Studying a nanobody on the surface of Mini-ribonuclease 3

The surface this binder covers is mostly helical, with a greasy middle and charged edges. Isoleucine, valine and methionine side chains make up the middle, and acidic and basic residues surround it. The target is Mini-ribonuclease 3 from Bacillota, an enzyme that helps mature ribosomal RNA; the sequence used may be one domain of it. The binder is a nanobody, a single antibody domain that grips mainly through its CDR loops. Structures and outcomes alike are computed, not measured: treat every effect below as a likely but unverified prediction from a structural model.

The target's sequence: MNESGNVLAFIGDAVLSLQVREYLVSKGVSQLSRLQQQSTRFVSASAQAEFMVSLIESDLLNETEVNVYKRGRNAKSKSVAKNADVITYRIATGFEALWGYLYLEGHHKRLDQLWSEFIKKVESQ

The starting nanobody: QVQLQESGGGLVQAGGSLRLSCTASGRTISSLMIGWFRQAPGKEREFVATVVVLLDVEDYADSVKGRFTISRDNAKNTVYLQMNSLKPEDTAVYYCAAQSIRRPLSRDNFVYWGQGTQVTVSS

This is the structural model for those sequences.
């Protein structure tokens, strides 16, 4: 995959958001305001960064996946808000790039595996 | 429980260089986000630079980008701040700070602090 880290993260953001929305609906959350509220706990930059810490700490990613994370982490951005935590944003962008990579390359079984770990972590708090 | 010890401060002429050290004990630096802050007399403490060692990610204040560089030595459990092209306005007490990577990563979450080391840049 030769896409830039920003393009991969652009796709990964959408993929993750869809997975989270489907998950919440499948759990019986039907009110739109509650769907929006609960989805933030999964798709926030902080949640994404915390999961990346756990993935790297547990050595769950192969070399290719780590390199894709680094491509997203190192991607230039012109729209970072001054009050945003740049470290968290960069880590989250790396996570989204990994997600986008797995989706675009058709690694759906791997994506499902990591999705299961993600949900497990977020719900265990 | 994390203890931080800074060293390497001193007096240097404008245009010169210094390297500060921050040695951690109690936890490995790979489990920490380590930051550098500074405070000039009569001023508020300001962010200088930070690193999350495990994820190899760094950030720098605009005022020091291109002049200051973080490096590390995991065997010595130490993070360094290389300060080049120093200016009189860099004069301050420099503090090393840390937070666990198991907490939300934020400039506002640094809870472990060193005693500080004085850096004075003369013109």
């Amino acid at each position: 995959m030769n896409e830039s880290g920003n393009v991969l993260a652009f796709i990964g953001d959408a993929v993750l958001s869809l997975q989270v929305r489907e998950y919440l609906v499948s759990k019986g959350v039907s009110q739109l305001s509650r769907l929006q509220q609960q989805s933030t706990r999964f798709v926030s930059a902080s949640a994404q960064a915390e999961f990346m810490v756990s993935l790297i700490e547990s050595d769950l990613l192969n070399e290719t996946e780590v390199n894709v994370y680094k491509r997203g982490r190192n991607a230039k951005s012109k729209s970072v808000a001054k009050n945003a935590d740049v470290i968290t944003y960069r880590i989250a962008t790396g996570f989204e790039a990994l997600w986008g990579y797995l989706y675009l390359e058709g690694h759906h079984k791997r994506l499902d595996q990591l999705w299961s770990e993600f949900i497990k972590k977020v719900e265990s708090q | 429980q994390v203890q931080l010890q800074e060293s390497g401060g001193g007096l240097v002429q404008a245009g010169g260089s210094l390297r500060l050290s921050c040695t951690a004990s109690g936890r490995t630096i790979s489990s920490l986000m380590i930051g550098w802050f500074r405070q000039a007399p009569g001023k508020e403490r300001e962010f200088v630079a930070t690193v999350v060692v495990l994820l190899d990610v760094e950030d720098y204040a605009d005022s020091v980008k291109g002049r200051f560089t973080i490096s590390r030595d995991n065997a010595k459990n130490t993070v360094y701040l290389q300060m080049n092209s120093l200016k009189p306005e860099d004069t301050a007490v420099y503090y090393c700070a840390a937070q666990s990577i198991r907490r939300p990563l934020s400039r506002d979450n640094f809870v472990y602090w060193g005693q500080g080391t004085q850096v004075t840049v003369s013109s």

Nanobody residues are counted straight along this chain, not by an antibody numbering scheme. In the starting model, the nanobody's CDR2 does much of the work. L54 rests against the target's I56 and E57, L55 sits among M52, V53, Y69 and I91, and V57 and D59 lie near I87. The backbones of L55 and D56 hydrogen-bond to R73, and that of E58 to R90. From CDR3, I101 meets V53, R102 forms a salt bridge with E57, and the backbone of L105 hydrogen-bonds to T88. M33 and T50 also touch I87.

The first candidate carries the mutations L54I, L105Y and S106T. L54 touches the target's I56 and E57, L105 offers only its backbone bond to T88, and S106 grazes D85. Is the L54I, L105Y, S106T variant predicted to be a stronger binder than the starting design?

No, it is predicted to bind about as well, so the starting design remains the running best. I54 keeps both of L54's contacts, and Y105 now lies against I87, T88 and I91, but M33 loses I87 and D59 loses V86. Gains and losses may simply offset each other.

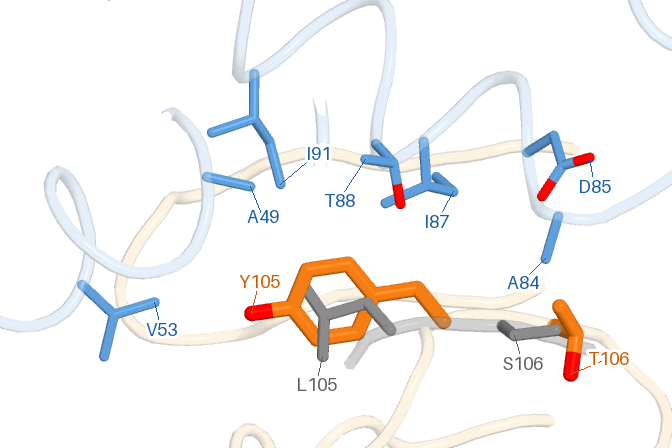
L105Y and S106T, with the old side chains in gray, the new ones in orange, and target residues including D85, I87, T88 and I91 in blue. Here and below, any dashes link polar atoms that lie close in one sampled model; the discussion ignores those that don't recur across predictions.

The next candidate combines L54G, D59Q and L105Y. L54 covers I56 and E57, D59 sits against V86 and I87, and L105 holds T88 through its backbone. Can you tell me whether L54G, D59Q and L105Y together improve or worsen predicted binding to the target?

They worsen it, by a large margin, and the running best stays. The model finds no placement it can trust, so no new contacts can be read. Glycine has no side chain with which to cover I56, which may be part of the trouble, though the three mutations cannot be separated.

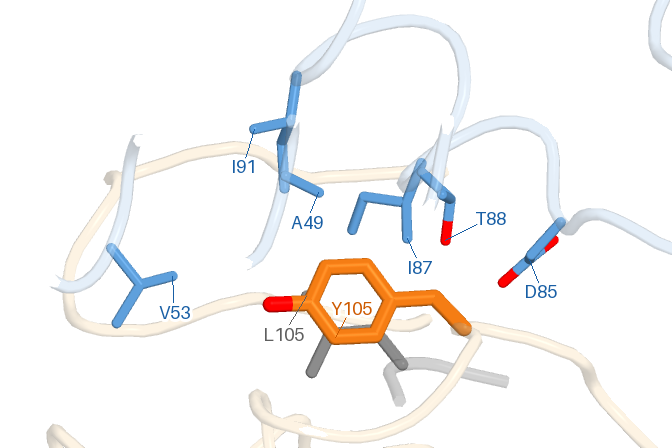
L105Y, drawn with target residues including V53, I87, T88 and I91.

Now consider D56W, D59I and I101W. D56 hydrogen-bonds to R73 through its backbone, D59 lies on V86 and I87, and I101 meets V53. Would you be so kind as to tell me whether this variant is predicted to bind the target more tightly or more loosely than the running best does?

Far more loosely, unfortunately, so nothing is carried forward. Again the model cannot settle the complex, and there are no reliable contacts to explain the result. One possibility is that tryptophan is too large for the place where I101 meets V53.

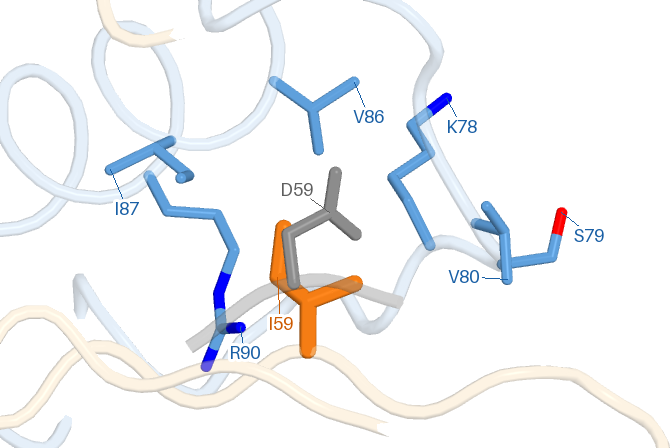
D59I, shown near target residues including V86, I87 and R90.

The next candidate has a single mutation, R103G, in CDR3. R103 has no lasting contact with the target. Does the R103G variant represent a predicted improvement in binding?

Yes, an improvement, and G103 joins the running best. The new residue only grazes the target's E50, so the contacts explain little. Perhaps a large side chain that found no partner here was better removed. As the only change, R103G earns the credit itself.

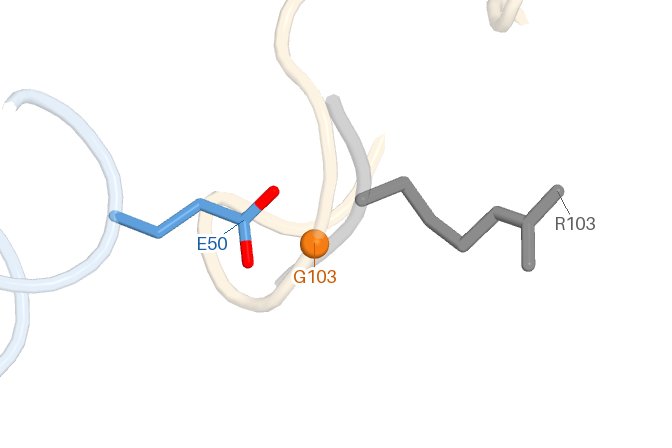
R103G, with the target's E50.

Building on that design, take V52L, L54S and I101F. V52 brushes I87, L54 covers I56 and E57, and I101 touches V53. Is this variant predicted to be a stronger binder?

No, it is predicted to be a much weaker one, and the running best is unchanged. The complex has no dependable modelled placement. Serine is smaller and more polar than leucine, so it is probably a poor cover for I56, but the other two mutations may share the blame.

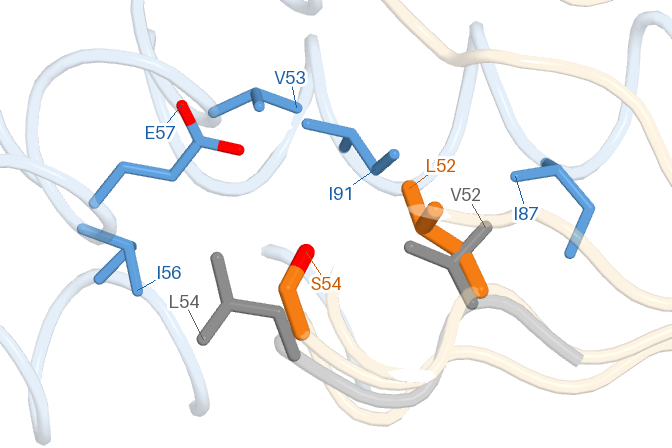
V52L and L54S, with target residues including I56, E57 and I87.

What of T50N, R102Q and G103Y? T50 rests on I87, R102 has its salt bridge with E57, and G103 just reaches E50. Can you tell me whether this trio improves or worsens predicted binding?

It worsens it, so the running best stands. N50 still touches I87, and V52 now does too. Q102 only grazes E57, while Y103 finds no lasting partner. Glutamine has no charge to pair with the acidic E57, a likely part of the loss.

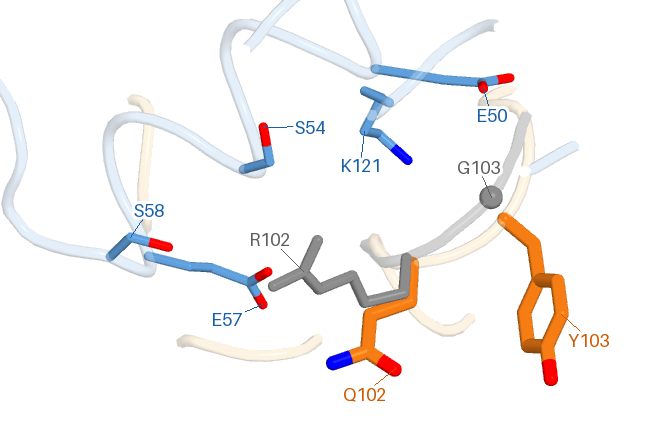
R102Q and G103Y, with target residues including E50 and E57.

The next candidate changes three neighbors in CDR3: G103D, P104I and L105F. G103 and P104 make slight contact with E50, P104 also with S46, and L105 has its backbone bond to T88. Is this variant predicted to bind more tightly or more loosely than the running best?

Much more loosely, and it is set aside. Yet F105 gains a broad set of neighbors: A49, E50, V53, T88 and I91. I104 moves toward A84, I87 and T88, D103 has no stable contact, and D59 loses I87. The whole binder shifts on the target, so the new contacts may come at the expense of the old fit.

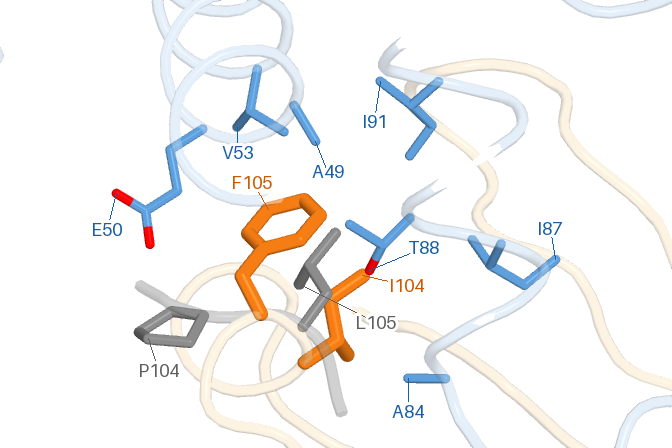
P104I and L105F, with target residues including A49, V53, I87 and I91.

Consider R102P, L105I and R107K. R102 pairs with E57, L105 bonds to T88 through its backbone, and R107 brushes D85. Does this variant represent an improvement in predicted binding?

No, a large regression, and the running best is kept. I105 holds its backbone bond and adds contact with I87, and K107 lies against A84. P102, however, only skims V53 and E57. Proline is uncharged, so the salt bridge is gone, which probably hurts.

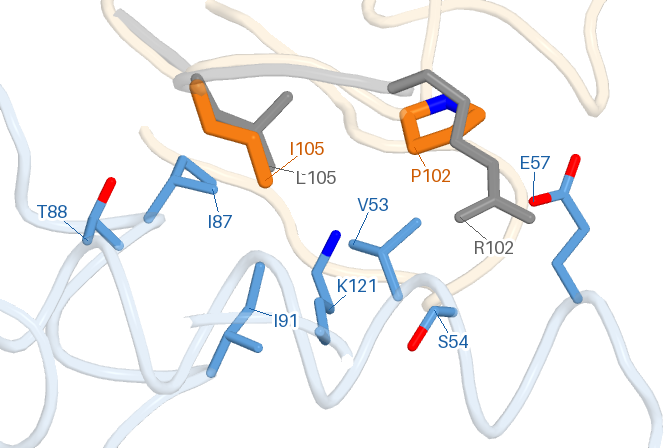
R102P and L105I, with target residues including V53, E57, I87 and T88.

Next come L55M, E58D and F110Y. L55 sits among V53, Y69 and I91 with a backbone bond to R73, E58 bonds to R90 through its backbone, and F110 has no steady contact. Is this variant predicted to be a stronger binder?

Yes, stronger, and all three mutations are carried forward. M55 keeps its earlier contacts and adds M52 and I56, D58 keeps the bond to R90, and Y110 still touches nothing steadily. Methionine is long, flexible and nonpolar, which may suit this greasy patch, though the gain belongs to the trio.

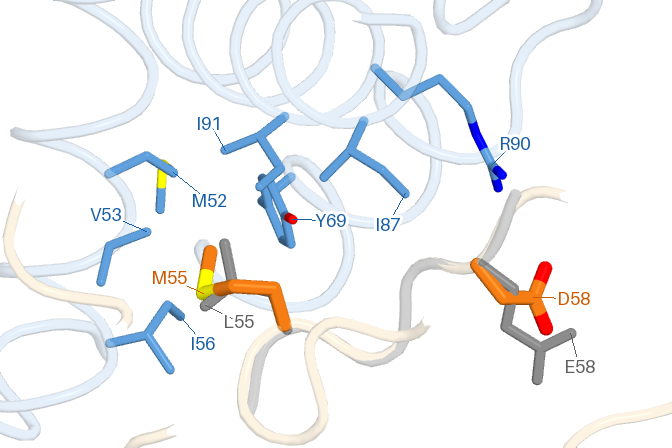
L55M and E58D, with target residues including M52, I56, Y69 and R90.

With those in place, try I101R, L105Y and S106L. I101 meets V53, L105 has its backbone bond to T88, and S106 grazes D85. Can you tell me whether they improve or worsen predicted binding to the target?

They worsen it greatly, so the running best does not move. This happens even though R101 forms a salt bridge with E57 and still touches V53, and Y105 reaches I87, T88 and I91. L106 only grazes D85. R102 already pairs with E57 in the running best, so a second arginine may add little there.

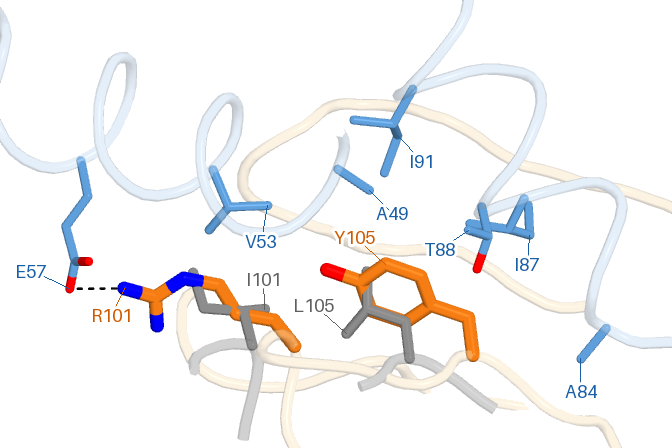
I101R and L105Y, with target residues including V53, E57, I87 and I91.

The following candidate has D59W, I101H and G103R. D59 lies on V86 and I87, I101 on V53, and G103 close to E50. Would this variant be expected to bind more tightly or more loosely than the running best?

Far more loosely, and it is dropped. W59 keeps both of D59's contacts, and H101 keeps V53 while adding a hydrogen bond to E57. R103 again has no steady partner; restoring it undoes a change that helped on its own. That may contribute, but the contacts do not account for so large a loss.

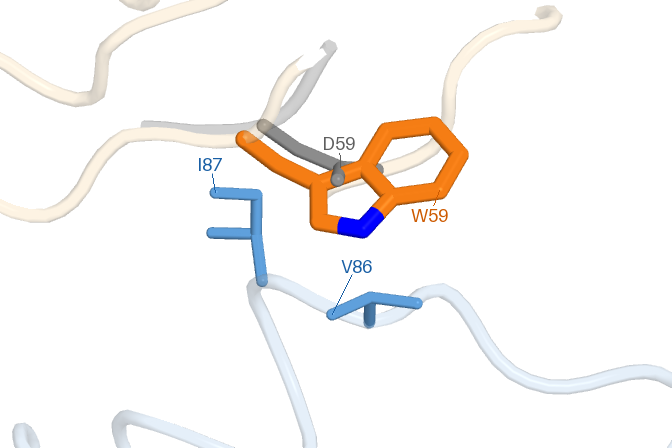
D59W, with the target's V86 and I87.

Take D56F, L105V and S106Y next. The backbones of D56 and L105 bond to R73 and T88, and S106 skims D85. Does this variant represent a predicted improvement?

No, binding is predicted to be far worse, and the running best remains. F56 and V105 keep those backbone bonds, F56 adds contact with K70, Y106 brushes S46 and D85, and the backbone of M55 bonds to Y69. D59 loses I87. Phenylalanine also removes a negative charge beside the basic R73 and K70, a plausible cost.

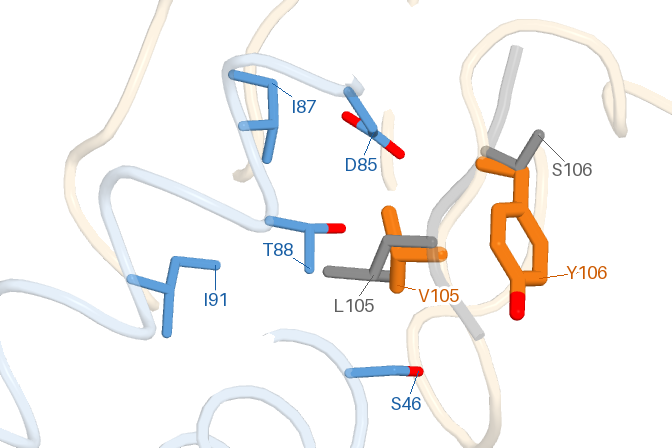
L105V and S106Y, with target residues including S46, D85, I87 and T88.

Now T50R, P104S and L105Y. T50 rests on I87, P104 on E50, and L105 has its backbone bond to T88. Is this variant predicted to be a stronger binder?

No, it is predicted to bind about as well, so the running best is retained. R50 gains a salt bridge with D85 and still touches I87, where Y105 now rests too. Against that, S104 has no steady contact and M33 loses I87. The new charge pairing may be balanced by those losses.

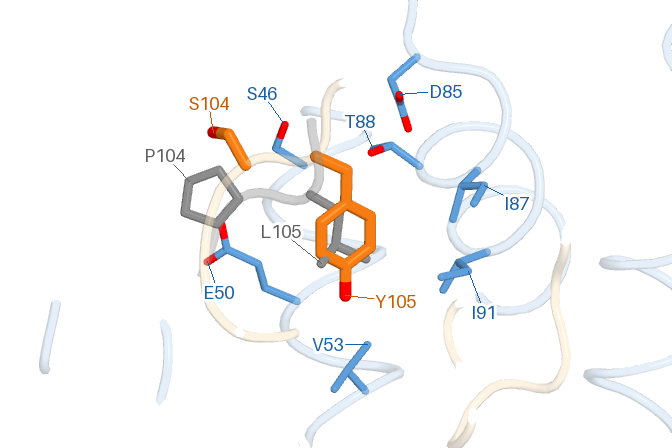
P104S and L105Y, with target residues including E50, D85, I87 and T88.

Then there are D56P, I101T and L105W. D56 and L105 make backbone bonds to R73 and T88, and I101 touches V53. Can you tell me whether this variant improves or worsens predicted binding?

It worsens it severely, and the running best holds. With no trustworthy placement, the new contacts are unknown. Threonine is smaller and more polar than isoleucine, perhaps a poorer match for V53, but the mutations cannot be told apart.

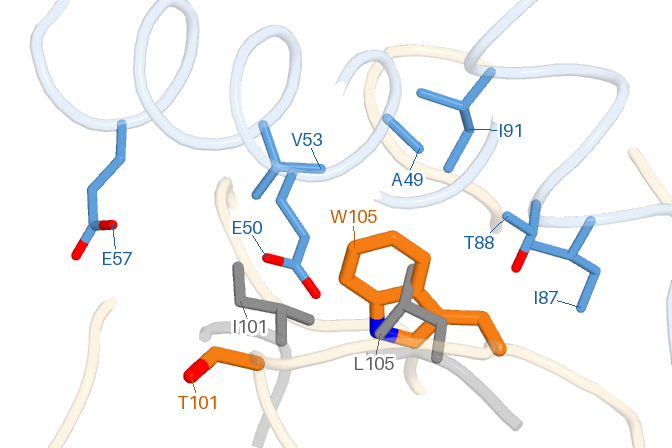
I101T and L105W, with target residues including V53, E57, I87 and T88.

Consider V53L, D56E and Q99K. The nanobody's V53 and Q99 have no steady contacts, while D56 bonds to the target's R73 through its backbone. Is this variant predicted to bind more tightly or more loosely than the running best?

More tightly, and all three mutations are carried forward. E56 forms a salt bridge with R73, and L105 now touches I87, though V57 loses I91. L53 and K99 still have no steady contacts. Glutamate keeps the acid on a longer side chain, which may help it pair with R73, but the gain is shared by three mutations.

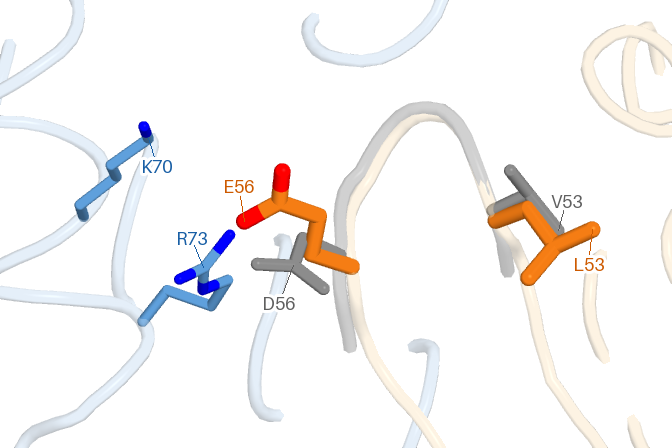
V53L and D56E, with the target's K70 and R73.

This last running best is the overall best, predicted to bind far better than the starting design. It carries V53L, L55M, D56E, E58D, Q99K, R103G and F110Y.

The final nanobody: QVQLQESGGGLVQAGGSLRLSCTASGRTISSLMIGWFRQAPGKEREFVATVVLLMEVDDYADSVKGRFTISRDNAKNTVYLQMNSLKPEDTAVYYCAAKSIRGPLSRDNYVYWGQGTQVTVSS

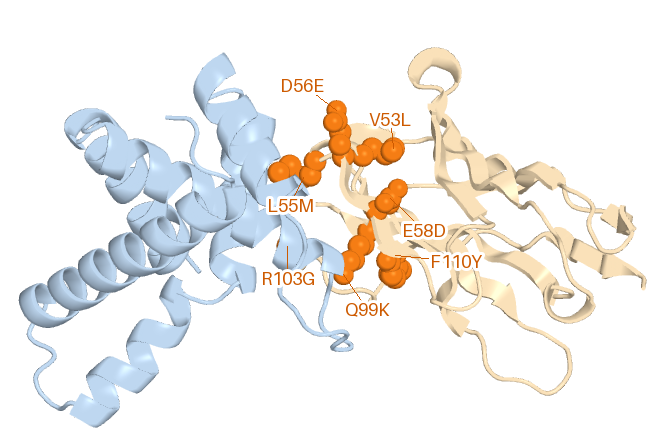
The whole final complex, with the target in pale blue, the nanobody in pale orange, and the side chains that differ from the start as orange spheres.

What does this target want from a binder? The predictions favor a nonpolar CDR2 over the greasy middle: leucine or isoleucine at 54 facing I56, and methionine at 55 among M52, V53, I56, Y69 and I91. Glycine and serine at 54 appear only in candidates that fare badly in the model. Around that core, charges should match. An acid at 56 suits R73, with glutamate in the best design, and arginine at 102 suits E57; every candidate that gives up either charge is predicted to lose ground. Keep D59 beside V86 and I87 and isoleucine at 101 against V53, since all the replacements tried there sit in candidates predicted to be much weaker, even some that keep or add contacts. Glycine is favored at 103, the one preference tested alone. Position 105 is less clear: tyrosine appears in both neutral and failing groups, while leucine remains in the best design. Most of these lessons come from mutations made together, so hold them loosely, and do not assume that a longer list of contacts means a better predicted outcome.